Target, a peptidoglycan binding-like domain-containing protein from Streptomyces: MNPCDDYAAVETAAGTVWLPVCSGTDTTCELRWEHQGPEHKSPAALALQVSLNQCYNQGLTEDGYFGPVTEAALKRVQAQIGAFVDGVYGPFTRDAMLHAGTWGDERIRYNGPGGT
Starting design, an antibody Fv with its VH and VL: VH: EVQLQESGPSLVKPSQTLSLTCSVTGDSYIDTLISWIRKFPGNKLEYMGYINYRGDTYYHPSLKSRISITRDTSKNQYYLQLNSVTTEDTATYYCARNTLIYWGQGTSVTVSS VL: DIVLTQSPATLSVTPGDSVSLSCRASQSVSVYFHWYQQKSHESPRLLIKYISMSMSGIPSRFSGSGSGTDFTLSINSVETEDFGMYFCQQFYSLPWTFGGGTKLEIK

A model of the two together, with the target as the first chain:
């Protein structure tokens, strides 16, 4: 599975959300701690951090660095929502969690490509 | 809600040490990065440095020989020390949280004989 | 250091006008870019984070756009409460830096 490297505004039936993507608009991608230092920033990790903060009050710095603090926050959220608690953001966690909407304080579930 | 408040002397003599405190309240976050920023007369903003939740610090290279940022986690307070000040250090000093999302109200400091 | 150049330095407008404020970075800052408003005697207020993400409570007449090195803050139909200073900021590379500001003032 390709790593997420960017984020995009993605339309859903419930509204538009900020999602990690790869290859422009592909939401089927993953994020994990690569055990590199804080200089390794990712717009995709940033979007995940925004959603973890807005939807799950995780208090992350939103610096685009998927490091040990972001991994720990993701594990806490995965436990809350019944996903595998592996600290890896992928399609299963993507569909199980709420994401930051592009408007106001919206918290919106994505439900996968095509909204099924 | 997170609130930040700067405090310290408004007047410091040249060659002395400027010491400021940032008090943080309403904070439910465990991942904290506190930055110090100053605004000079003439509206120029300068990022001074940070301290994170692990106690790691960053200092602007132009200030590295004179600056110290520390904390007392039991009081949720963060401290700026700037040694050997000159009149060029006259500014409004701010603390801010994370990627400068939340700012304190600022404290004005004049360096003058 | 990454230099942010804001233009124009001053915008004189009548309430109801629509305006655009420019910020140009000396190298790409990706999405690690914020817009702030600062009114007289106040601290900076974050308006738009990460180029285009509006902060909660910011009027919809404010929007951010751009990519890489060229960024724009747009204000559709300026209101009297919008006059003041606007700063851009990058946090792609340390030291984090700010633009010189644009003063939005009544014509």
């Amino acid at each position: 599975m390709n790593p997420c490297d960017d984020y995009a505004a993605v339309e859903t039936a419930a509204g538009t959300v900020w999602l990690p993507v790869c290859s422009g608009t592909d939401t089927t991608c993953e994020l994990r701690w690569e055990h590199q230092g804080p200089e390794h920033k990712s717009p995709a990790a940033l979007a995940l951090q925004v959603s973890l903060n807005q939807c799950y009050n995780q208090g992350l710095t939103e610096d685009g660095y998927f490091g040990p603090v972001t991994e720990a926050a993701l594990k806490r959220v995965q436990a809350q929502i019944g996903a595998f608690v592996d600290g890896v953001y992928g399609p299963f966690t993507r569909d199980a969690m709420l994401h930051a909407g592009t408007w106001g304080d919206e918290r919106i579930r994505y439900n996968g490509p095509g909204g099924t | 809600e997170v609130q930040l408040q700067e405090s310290g002397p408004s007047l410091v003599k040249p060659s002395q040490t400027l010491s400021l405190t940032c008090s943080v309240t309403g904070d439910s976050y465990i991942d904290t990065l506190i930055s110090w920023i100053r605004k000079f007369p003439g509206n120029k903003l300068e990022y001074m440095g940070y301290i994170n939740y692990r106690g790691d610090t960053y200092y602007h290279p132009s200030l590295k020989s004179r600056i110290s940022i520390t904390r007392d986690t039991s009081k949720n307070q963060y401290y700026l020390q700037l040694n050997s000040v000159t009149t060029e250090d006259t500014a409004t000093y701010y603390c801010a949280r994370n990627t400068l999302i939340y700012w304190g109200q600022g404290t004005s400091v004049t360096v003058s004989s | 250091d990454i230099v942010l150049t804001q233009s124009p330095a001053t915008l004189s407008v009548t309430p109801g006008d629509s305006v655009s404020l420019s910020c140009r970075a000396s190298q790409s800052v990706s999405v690690y870019f914020h817009w702030y408003q600062q009114k007289s005697h106040e601290s900076p207020r974050l308006l738009i984070k990460y180029i285009s993400m509006s902060m909660s409570g910011i009027p919809s007449r404010f929007s951010g756009s751009g990519s890489g090195t060229d960024f724009t803050l747009s204000i559709n139909s300026v209101e009297t409460e919008d006059f003041g200073m606007y700063f851009c900021q990058q946090f792609y590379s340390l030291p984090w830096t700010f633009g010189g500001g644009t003063k939005l003032e009544i014509k």

Every statement about binding here comes out of a model, structures and outcomes alike; nothing has been measured. Residues are numbered sequentially along each chain shown, so antibody numbering schemes don't apply.

The site on the target combines a greasy patch with a polar, acidic rim. Tyr7 and Trp18 come from strands, Pro43, Leu46, Val50 and Val69 from helices, and the rest from loops: Lys41 and Ser42, the stretch from Asn57 to Gly64, and the turn from Thr102 to Asp105. In the starting design, VH sits over the 59–63 loop and Val69. Its Asp31 hydrogen-bonds to Thr61, Tyr29 packs on Gly59, and Tyr53 packs on Val69. VL covers the other side. Its Tyr50 packs on Leu46 and Val50 and hydrogen-bonds to Glu62, Lys49 forms a salt bridge with Glu62, and Met53 sits against Tyr7, Trp18 and Val50. Near Lys41 are VL Tyr32, Phe91 and Tyr92.

Seemingly, the variant with VH Leu100→Pro in CDR-H3 and VL Tyr32→Trp in CDR-L1 has a much higher predicted affinity for the target than the starting design, and it becomes the current lead. Residue 100 has no steady target contact before or after. At VL 32, Tyr packs on Lys41 and hydrogen-bonds to the backbone of Ser42; Trp gives up that bond but spreads over Lys41, Ser42, Leu46, Asp63 and Gly64. VH Asn98 also gains side-chain hydrogen bonds to the backbone of Leu60 and Glu62. The larger aromatic surface of Trp probably suits this mixed patch, though Pro100 may contribute too.

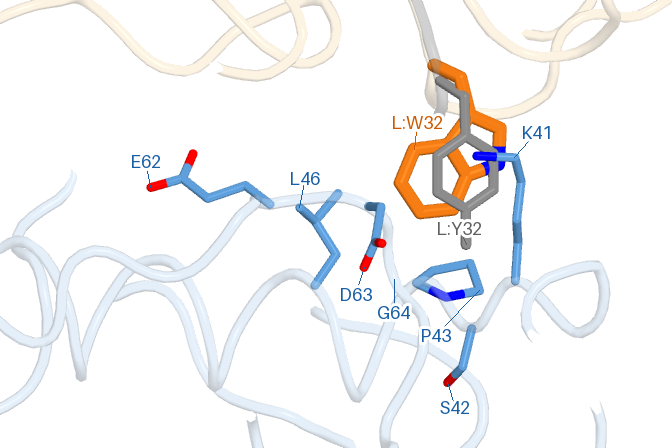
Close-up of VL Tyr32→Trp, old side chain gray and new one orange, with target residues including Lys41, Leu46, Asp63 and Gly64 in blue. Throughout, dashed lines are the polar contacts of just the one model drawn; only those that persist from model to model count as bonds in the text.

After VH Asn98→Lys in CDR-H3 and VL Ser56→Tyr in CDR-L2, the predicted affinity for the target is much lower, and the current lead stays. Asn98 packs on Thr61 and its side chain hydrogen-bonds to the backbone of Leu60 and Glu62; Lys98 only grazes Gly59 and Leu60. Tyr56 does gain packing on Asp105, where Ser made only a glancing contact. A charged side chain left without a partner is a plausible cost at VH 98, but the two mutations can't be separated.

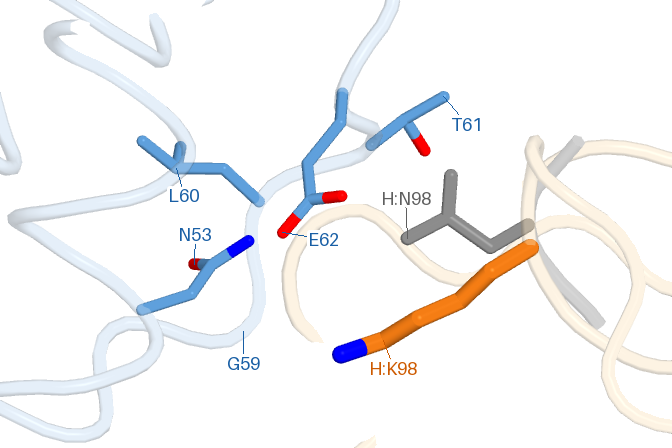
Close-up of VH Asn98→Lys with the target's Asn53, Gly59, Leu60, Thr61 and Glu62.

When you put VH Arg97→His in CDR-H3 and VL Ser56→Lys in CDR-L2 into the binder, computed affinity for the target falls, so the lead is unchanged. Arg97 has only a light contact with Gly59, and His97 has nothing steady. Lys56 forms a salt bridge with Asp105, as opposite charges should. Meanwhile VH Asn98 loses its bond to the backbone of Leu60, and VH Leu33 no longer packs on Thr61. An exposed salt bridge often adds little net binding, which may be why this one doesn't make up for the losses.

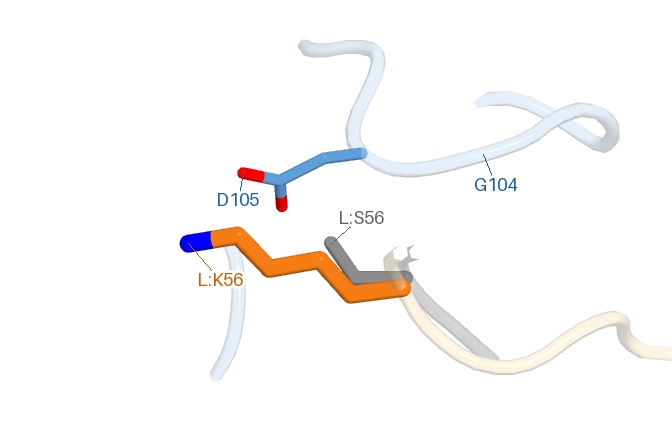
Close-up of VL Ser56→Lys with the target's Gly104 and Asp105.

What the pair VL Lys49→His, in the framework, and VL Tyr50→Val, in CDR-L2, does, basically, is reduce predicted binding by a large margin; the current lead carries on. In the lead, Lys49 forms a salt bridge with Glu62, while Tyr50 packs on Leu46, Val50 and Glu62 and hydrogen-bonds to Glu62. The model can't place either replacement with confidence, so their new contacts can't be read. Still, Val has neither the ring nor the hydroxyl of Tyr, and His is shorter than Lys and often uncharged, so Glu62 is likely to be poorly served.

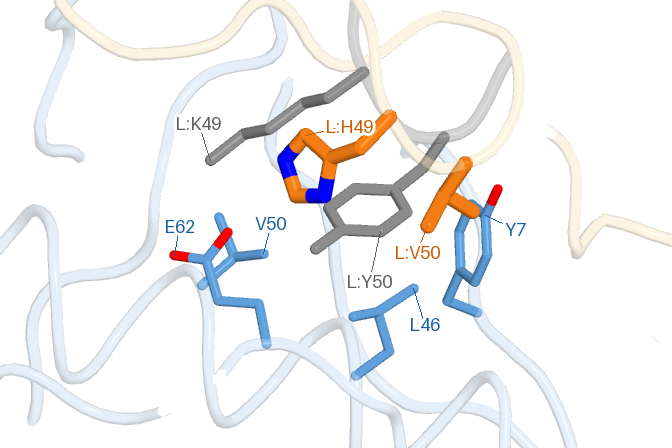
Close-up of VL Tyr50→Val and Lys49→His with the target's Tyr7, Leu46, Val50 and Glu62.

If the binder undergoes VL Ser54→Tyr in CDR-L2 and VL Tyr92→Asp in CDR-L3, its complex with the target is expected to form more readily, and this variant becomes the current lead. Ser54 only brushes Gly104; Tyr54 packs on Trp103, and its backbone pairs with the backbones of Thr102 and Gly104. At VL 92, Tyr lies loosely near Lys41, whereas the backbone of Asp hydrogen-bonds to it. An aromatic ring against Trp103 and a negative charge near Lys41 both look like sensible matches, with the credit shared.

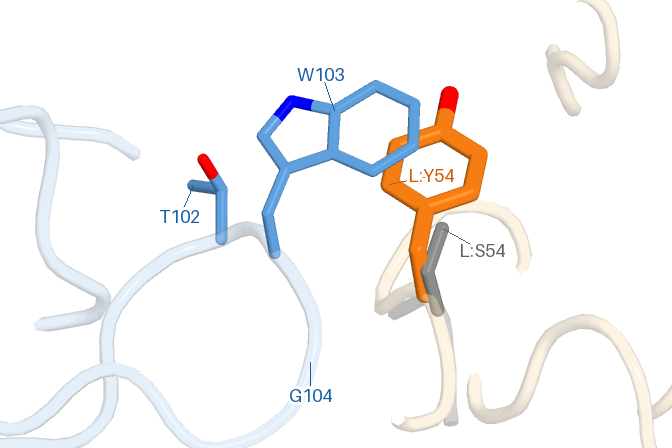
Close-up of VL Ser54→Tyr with the target's Thr102, Trp103 and Gly104.

Seemingly, the variant with VL Tyr54→Pro and VL Ser56→Lys, both in CDR-L2, has a lower predicted affinity for the target than the current lead, which is kept. Pro54 hardly reaches Thr102, and both the backbone pairing and the packing on Trp103 are gone. Lys56 again forms a salt bridge with Asp105, in place of Ser56's packing on Gly104. Pro is poorly suited to backbone pairing and has no aromatic ring, which probably counts against it here.

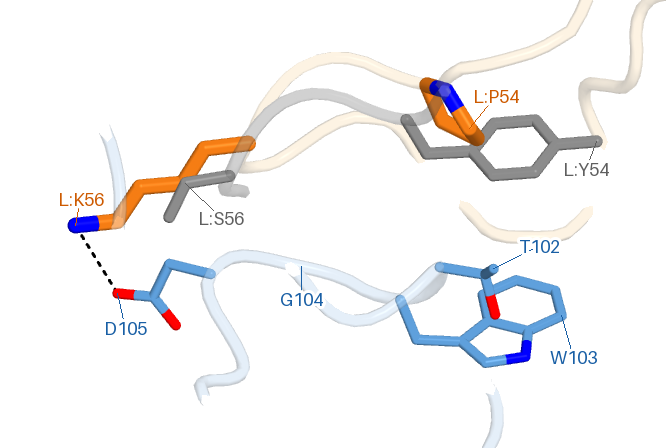
Close-up of VL Tyr54→Pro and Ser56→Lys with the target's Thr102, Trp103, Gly104 and Asp105.

After VL Met53→Leu and VL Tyr54→Ser, neighbours in CDR-L2, the modelled affinity for the target is much lower, and the lead stands. Met53 touches Tyr7, Trp18 and Val50, while Leu53 keeps only Trp18. Ser54 still packs on Trp103 but loses the backbone pairing with Thr102 and Gly104. Leu is as greasy as Met but shorter, so reach may matter at 53; how much of the drop belongs to each position is open.

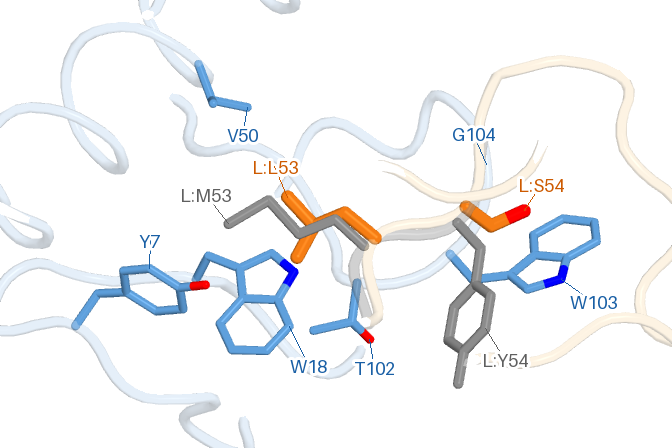
Close-up of VL Met53→Leu and Tyr54→Ser with target residues including Tyr7, Trp18, Val50 and Trp103.

When you put VH Tyr29→Gln in CDR-H1 and VL Tyr54→Phe in CDR-L2 into the binder, predicted affinity for the target falls, and the current lead remains. Tyr29 hydrogen-bonds to Asn57 and packs on Gln58 and Gly59; Gln29 holds onto nothing steadily. Phe54 keeps its packing on Trp103, but the backbone pairing to Thr102 and Gly104 disappears. Gln lacks an aromatic face to lay on this loop, a likely part of the loss.

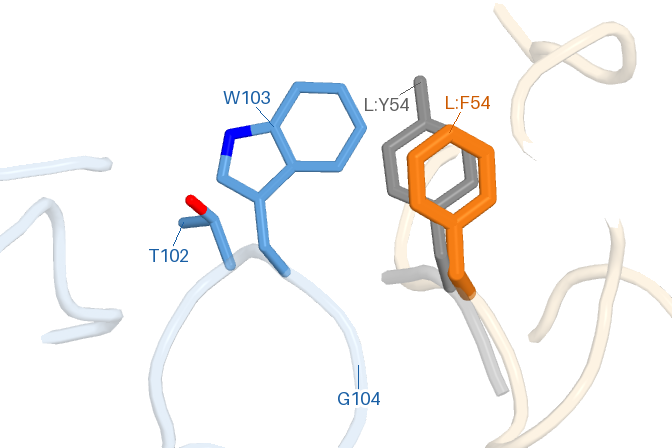
Close-up of VL Tyr54→Phe with the target's Thr102, Trp103 and Gly104.

What VL Tyr50→Phe together with VL Ser52→Ile, both in CDR-L2, does, basically, is cut predicted binding heavily, so neither mutation is kept. Phe50 still packs on Leu46 and Glu62 but loses the contact with Val50 and the hydrogen bonds to Glu62. Ile52 gains packing on Trp18, where Ser barely made contact. Phe is Tyr without the hydroxyl, so the lost polar link to Glu62 is a reasonable suspect, although Ile52 could also be at fault.

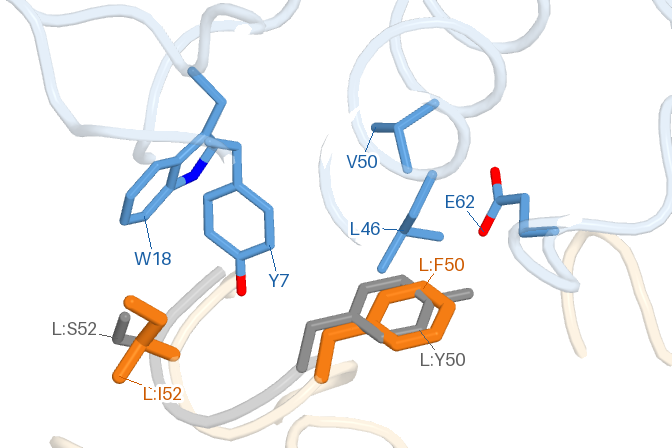
Close-up of VL Tyr50→Phe and Ser52→Ile with the target's Tyr7, Trp18, Leu46, Val50 and Glu62.

If the binder undergoes VH Tyr53→Ala in CDR-H2 and VH Asn98→Leu in CDR-H3, its complex with the target is predicted to form about as readily, and the current lead is retained. That is hard to square with the contacts. Tyr53's packing on Val69 goes, as do Asn98's hydrogen bonds, and Asp31 loses its links to Thr61. In return, VH Thr99 packs on Glu62 and VL Asp92 forms a salt bridge with Lys41. Those gains may offset the losses, but the contacts don't settle it.

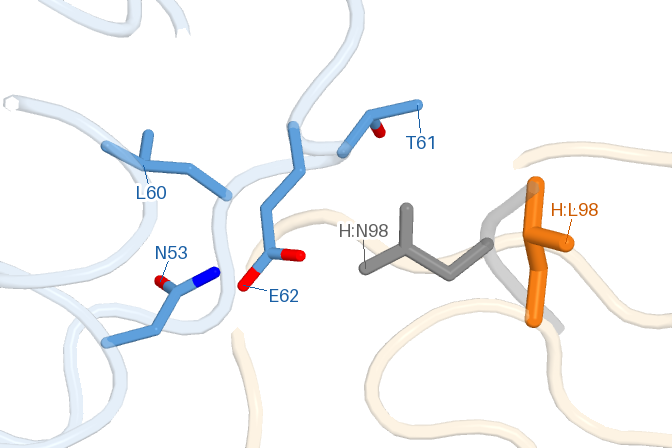
Close-up of VH Asn98→Leu with the target's Asn53, Leu60, Thr61 and Glu62.

Seemingly, the variant with VH Thr32→Val in CDR-H1 and VL Phe91→Leu in CDR-L3 has a higher predicted affinity for the target than the running best, and it takes over as the current lead. Little changes at the interface. Residue 32 of VH touches Thr61 only lightly either way, and residue 91 of VL keeps its backbone hydrogen bond to Lys41. VL Trp32 even loses packing on Ser42 and Pro43. The contacts don't explain the gain.

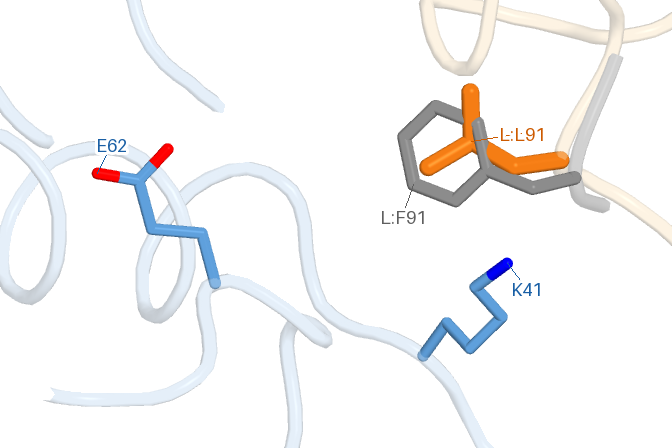
Close-up of VL Phe91→Leu with the target's Lys41 and Glu62.

After VH Tyr53→Lys in CDR-H2 and VL Tyr54→Trp in CDR-L2, the computed affinity for the target is much lower, and the lead holds its place. Lys53 loses the packing on Val69. Trp54 packs on Thr102 but not Trp103, and its backbone no longer pairs with Thr102 and Gly104. VH Asn98's hydrogen bonds vanish as well. Losing Tyr53's contact was tolerated in the Ala variant, so the added charge at 53 or the bulk of Trp at 54 is the likelier problem.

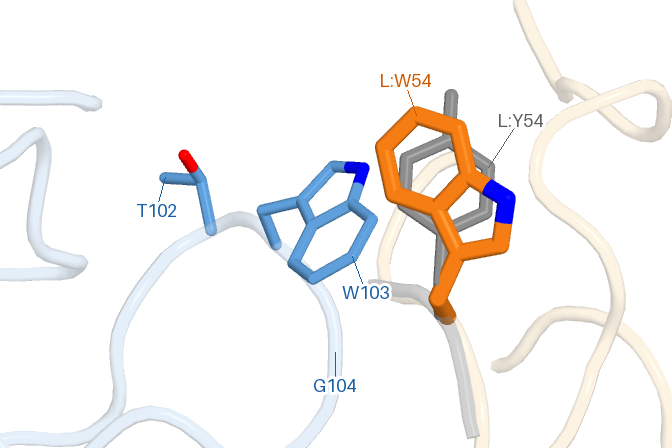
Close-up of VL Tyr54→Trp with the target's Thr102, Trp103 and Gly104.

When you put VL Trp32→Thr in CDR-L1 and VL Lys49→Trp in the framework into the binder, predicted affinity for the target falls sharply, and the current lead is untouched. Trp32 packs on Lys41, Leu46, Asp63 and Gly64, and Lys49 forms its salt bridge with Glu62. Neither new residue has a trustworthy placement. Thr is far too small to replace Trp's surface, and an uncharged Trp can't form a salt bridge with Glu62, so both changes probably hurt.

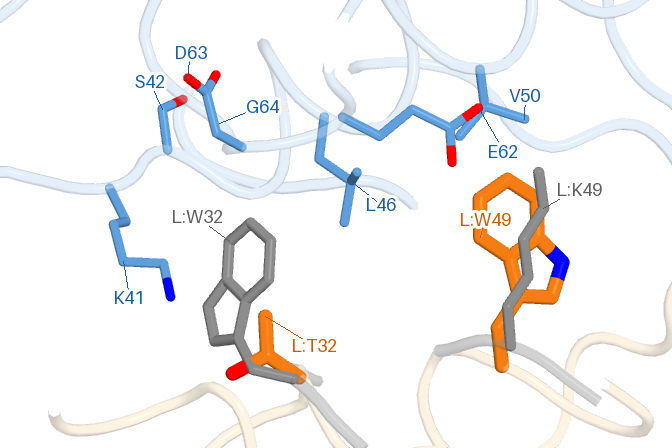
Close-up of VL Trp32→Thr and Lys49→Trp, the variant laid onto the earlier design's pose, with target residues including Lys41, Leu46, Glu62 and Asp63.

What VH Ile101→Gln in CDR-H3 and VL Tyr54→Ser in CDR-L2 does, basically, is weaken predicted binding, and the lead isn't replaced. Ile101 sits at the edge of Glu62 and Gln101 has no steady contact. Ser54 only skims Gly104, losing the backbone pairing and the packing on Thr102 and Trp103. VH Asn98's hydrogen bonds go too. The loss of Tyr's aromatic surface beside Trp103 is a fair, if partial, explanation.

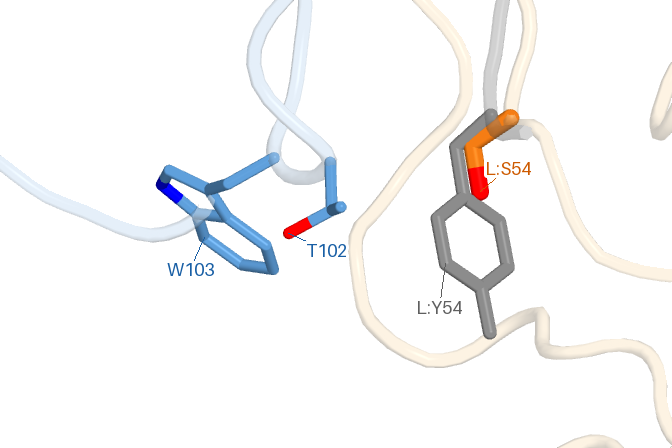
Close-up of VL Tyr54→Ser with the target's Thr102 and Trp103.

If the binder undergoes VL Tyr54→Ser and VL Asp92→Tyr, its complex with the target is predicted to form less readily, and the current lead stands. This restores the starting residues at both positions. Ser54 packs on Trp103 but lacks the backbone pairing, and Tyr92 packs on Lys41 in place of Asp92's backbone hydrogen bond. VH Asp31 also loses packing on Leu60 and Val69. Tyr carries no charge to complement Lys41, which may add to the cost at 54.

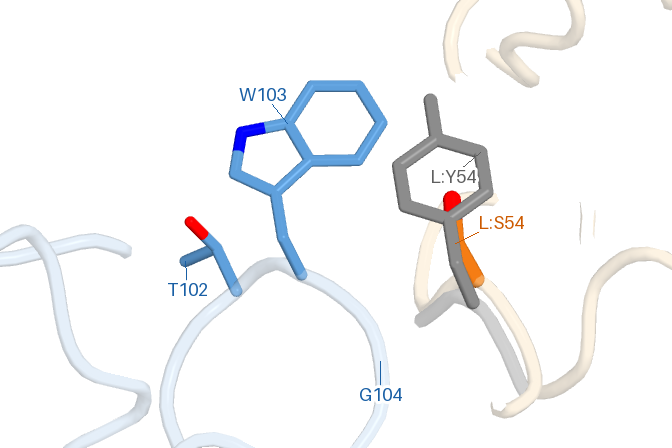
Close-up of VL Tyr54→Ser with the target's Thr102, Trp103 and Gly104.

The overall best is therefore the lead that came from VH Thr32→Val and VL Phe91→Leu. It is predicted to bind far better than the starting design, with a confidently modelled interface. Besides those two mutations it carries VH Leu100→Pro and VL Tyr32→Trp, Ser54→Tyr and Tyr92→Asp.

Final design: VH: EVQLQESGPSLVKPSQTLSLTCSVTGDSYIDVLISWIRKFPGNKLEYMGYINYRGDTYYHPSLKSRISITRDTSKNQYYLQLNSVTTEDTATYYCARNTPIYWGQGTSVTVSS VL: DIVLTQSPATLSVTPGDSVSLSCRASQSVSVWFHWYQQKSHESPRLLIKYISMYMSGIPSRFSGSGSGTDFTLSINSVETEDFGMYFCQQLDSLPWTFGGGTKLEIK

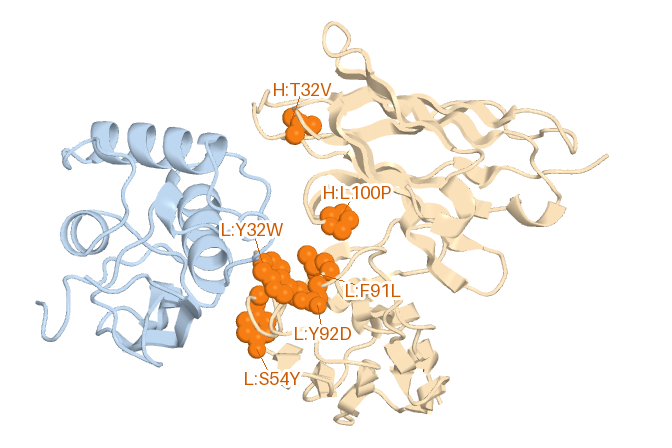
The whole final complex, target pale blue and binder pale orange, with the side chains that differ from the start as orange spheres.

The predictions favor a binder whose VL does much of the work. At VL 50 they favor Tyr, which offers a ring to Leu46 and Val50 and a hydroxyl near Glu62; the Val and Phe variants both fall far. At VL 49 they favor Lys, opposite in charge to Glu62, over His or Trp. At VL 32, a broad aromatic such as Trp suits the patch from Lys41 to Gly64, and at VL 53 the reach of Met seems useful. Each of these lessons comes from paired mutations, so none is proven alone.

VL 54 is the best-tested position. Tyr is favored over Ser, Pro, Phe and Trp, each tried with a partner, and it is the only one modelled with backbone pairing to Thr102 and Gly104. Asp at VL 92 looks better than Tyr near Lys41, but both comparisons also changed residue 54. Lys at VL 56 is worth avoiding: it reaches Asp105, yet both variants carrying it drop.

On VH, the predictions favor keeping an aromatic at 29 and treating Lys at 53 or 98 with caution. Ala at 53 with Leu at 98 costs nothing clear, so those positions seem to have some freedom. A new contact, even a salt bridge, is no guarantee of a better design here; what matters more is whether it leaves the contacts around Glu62 and Trp103 intact.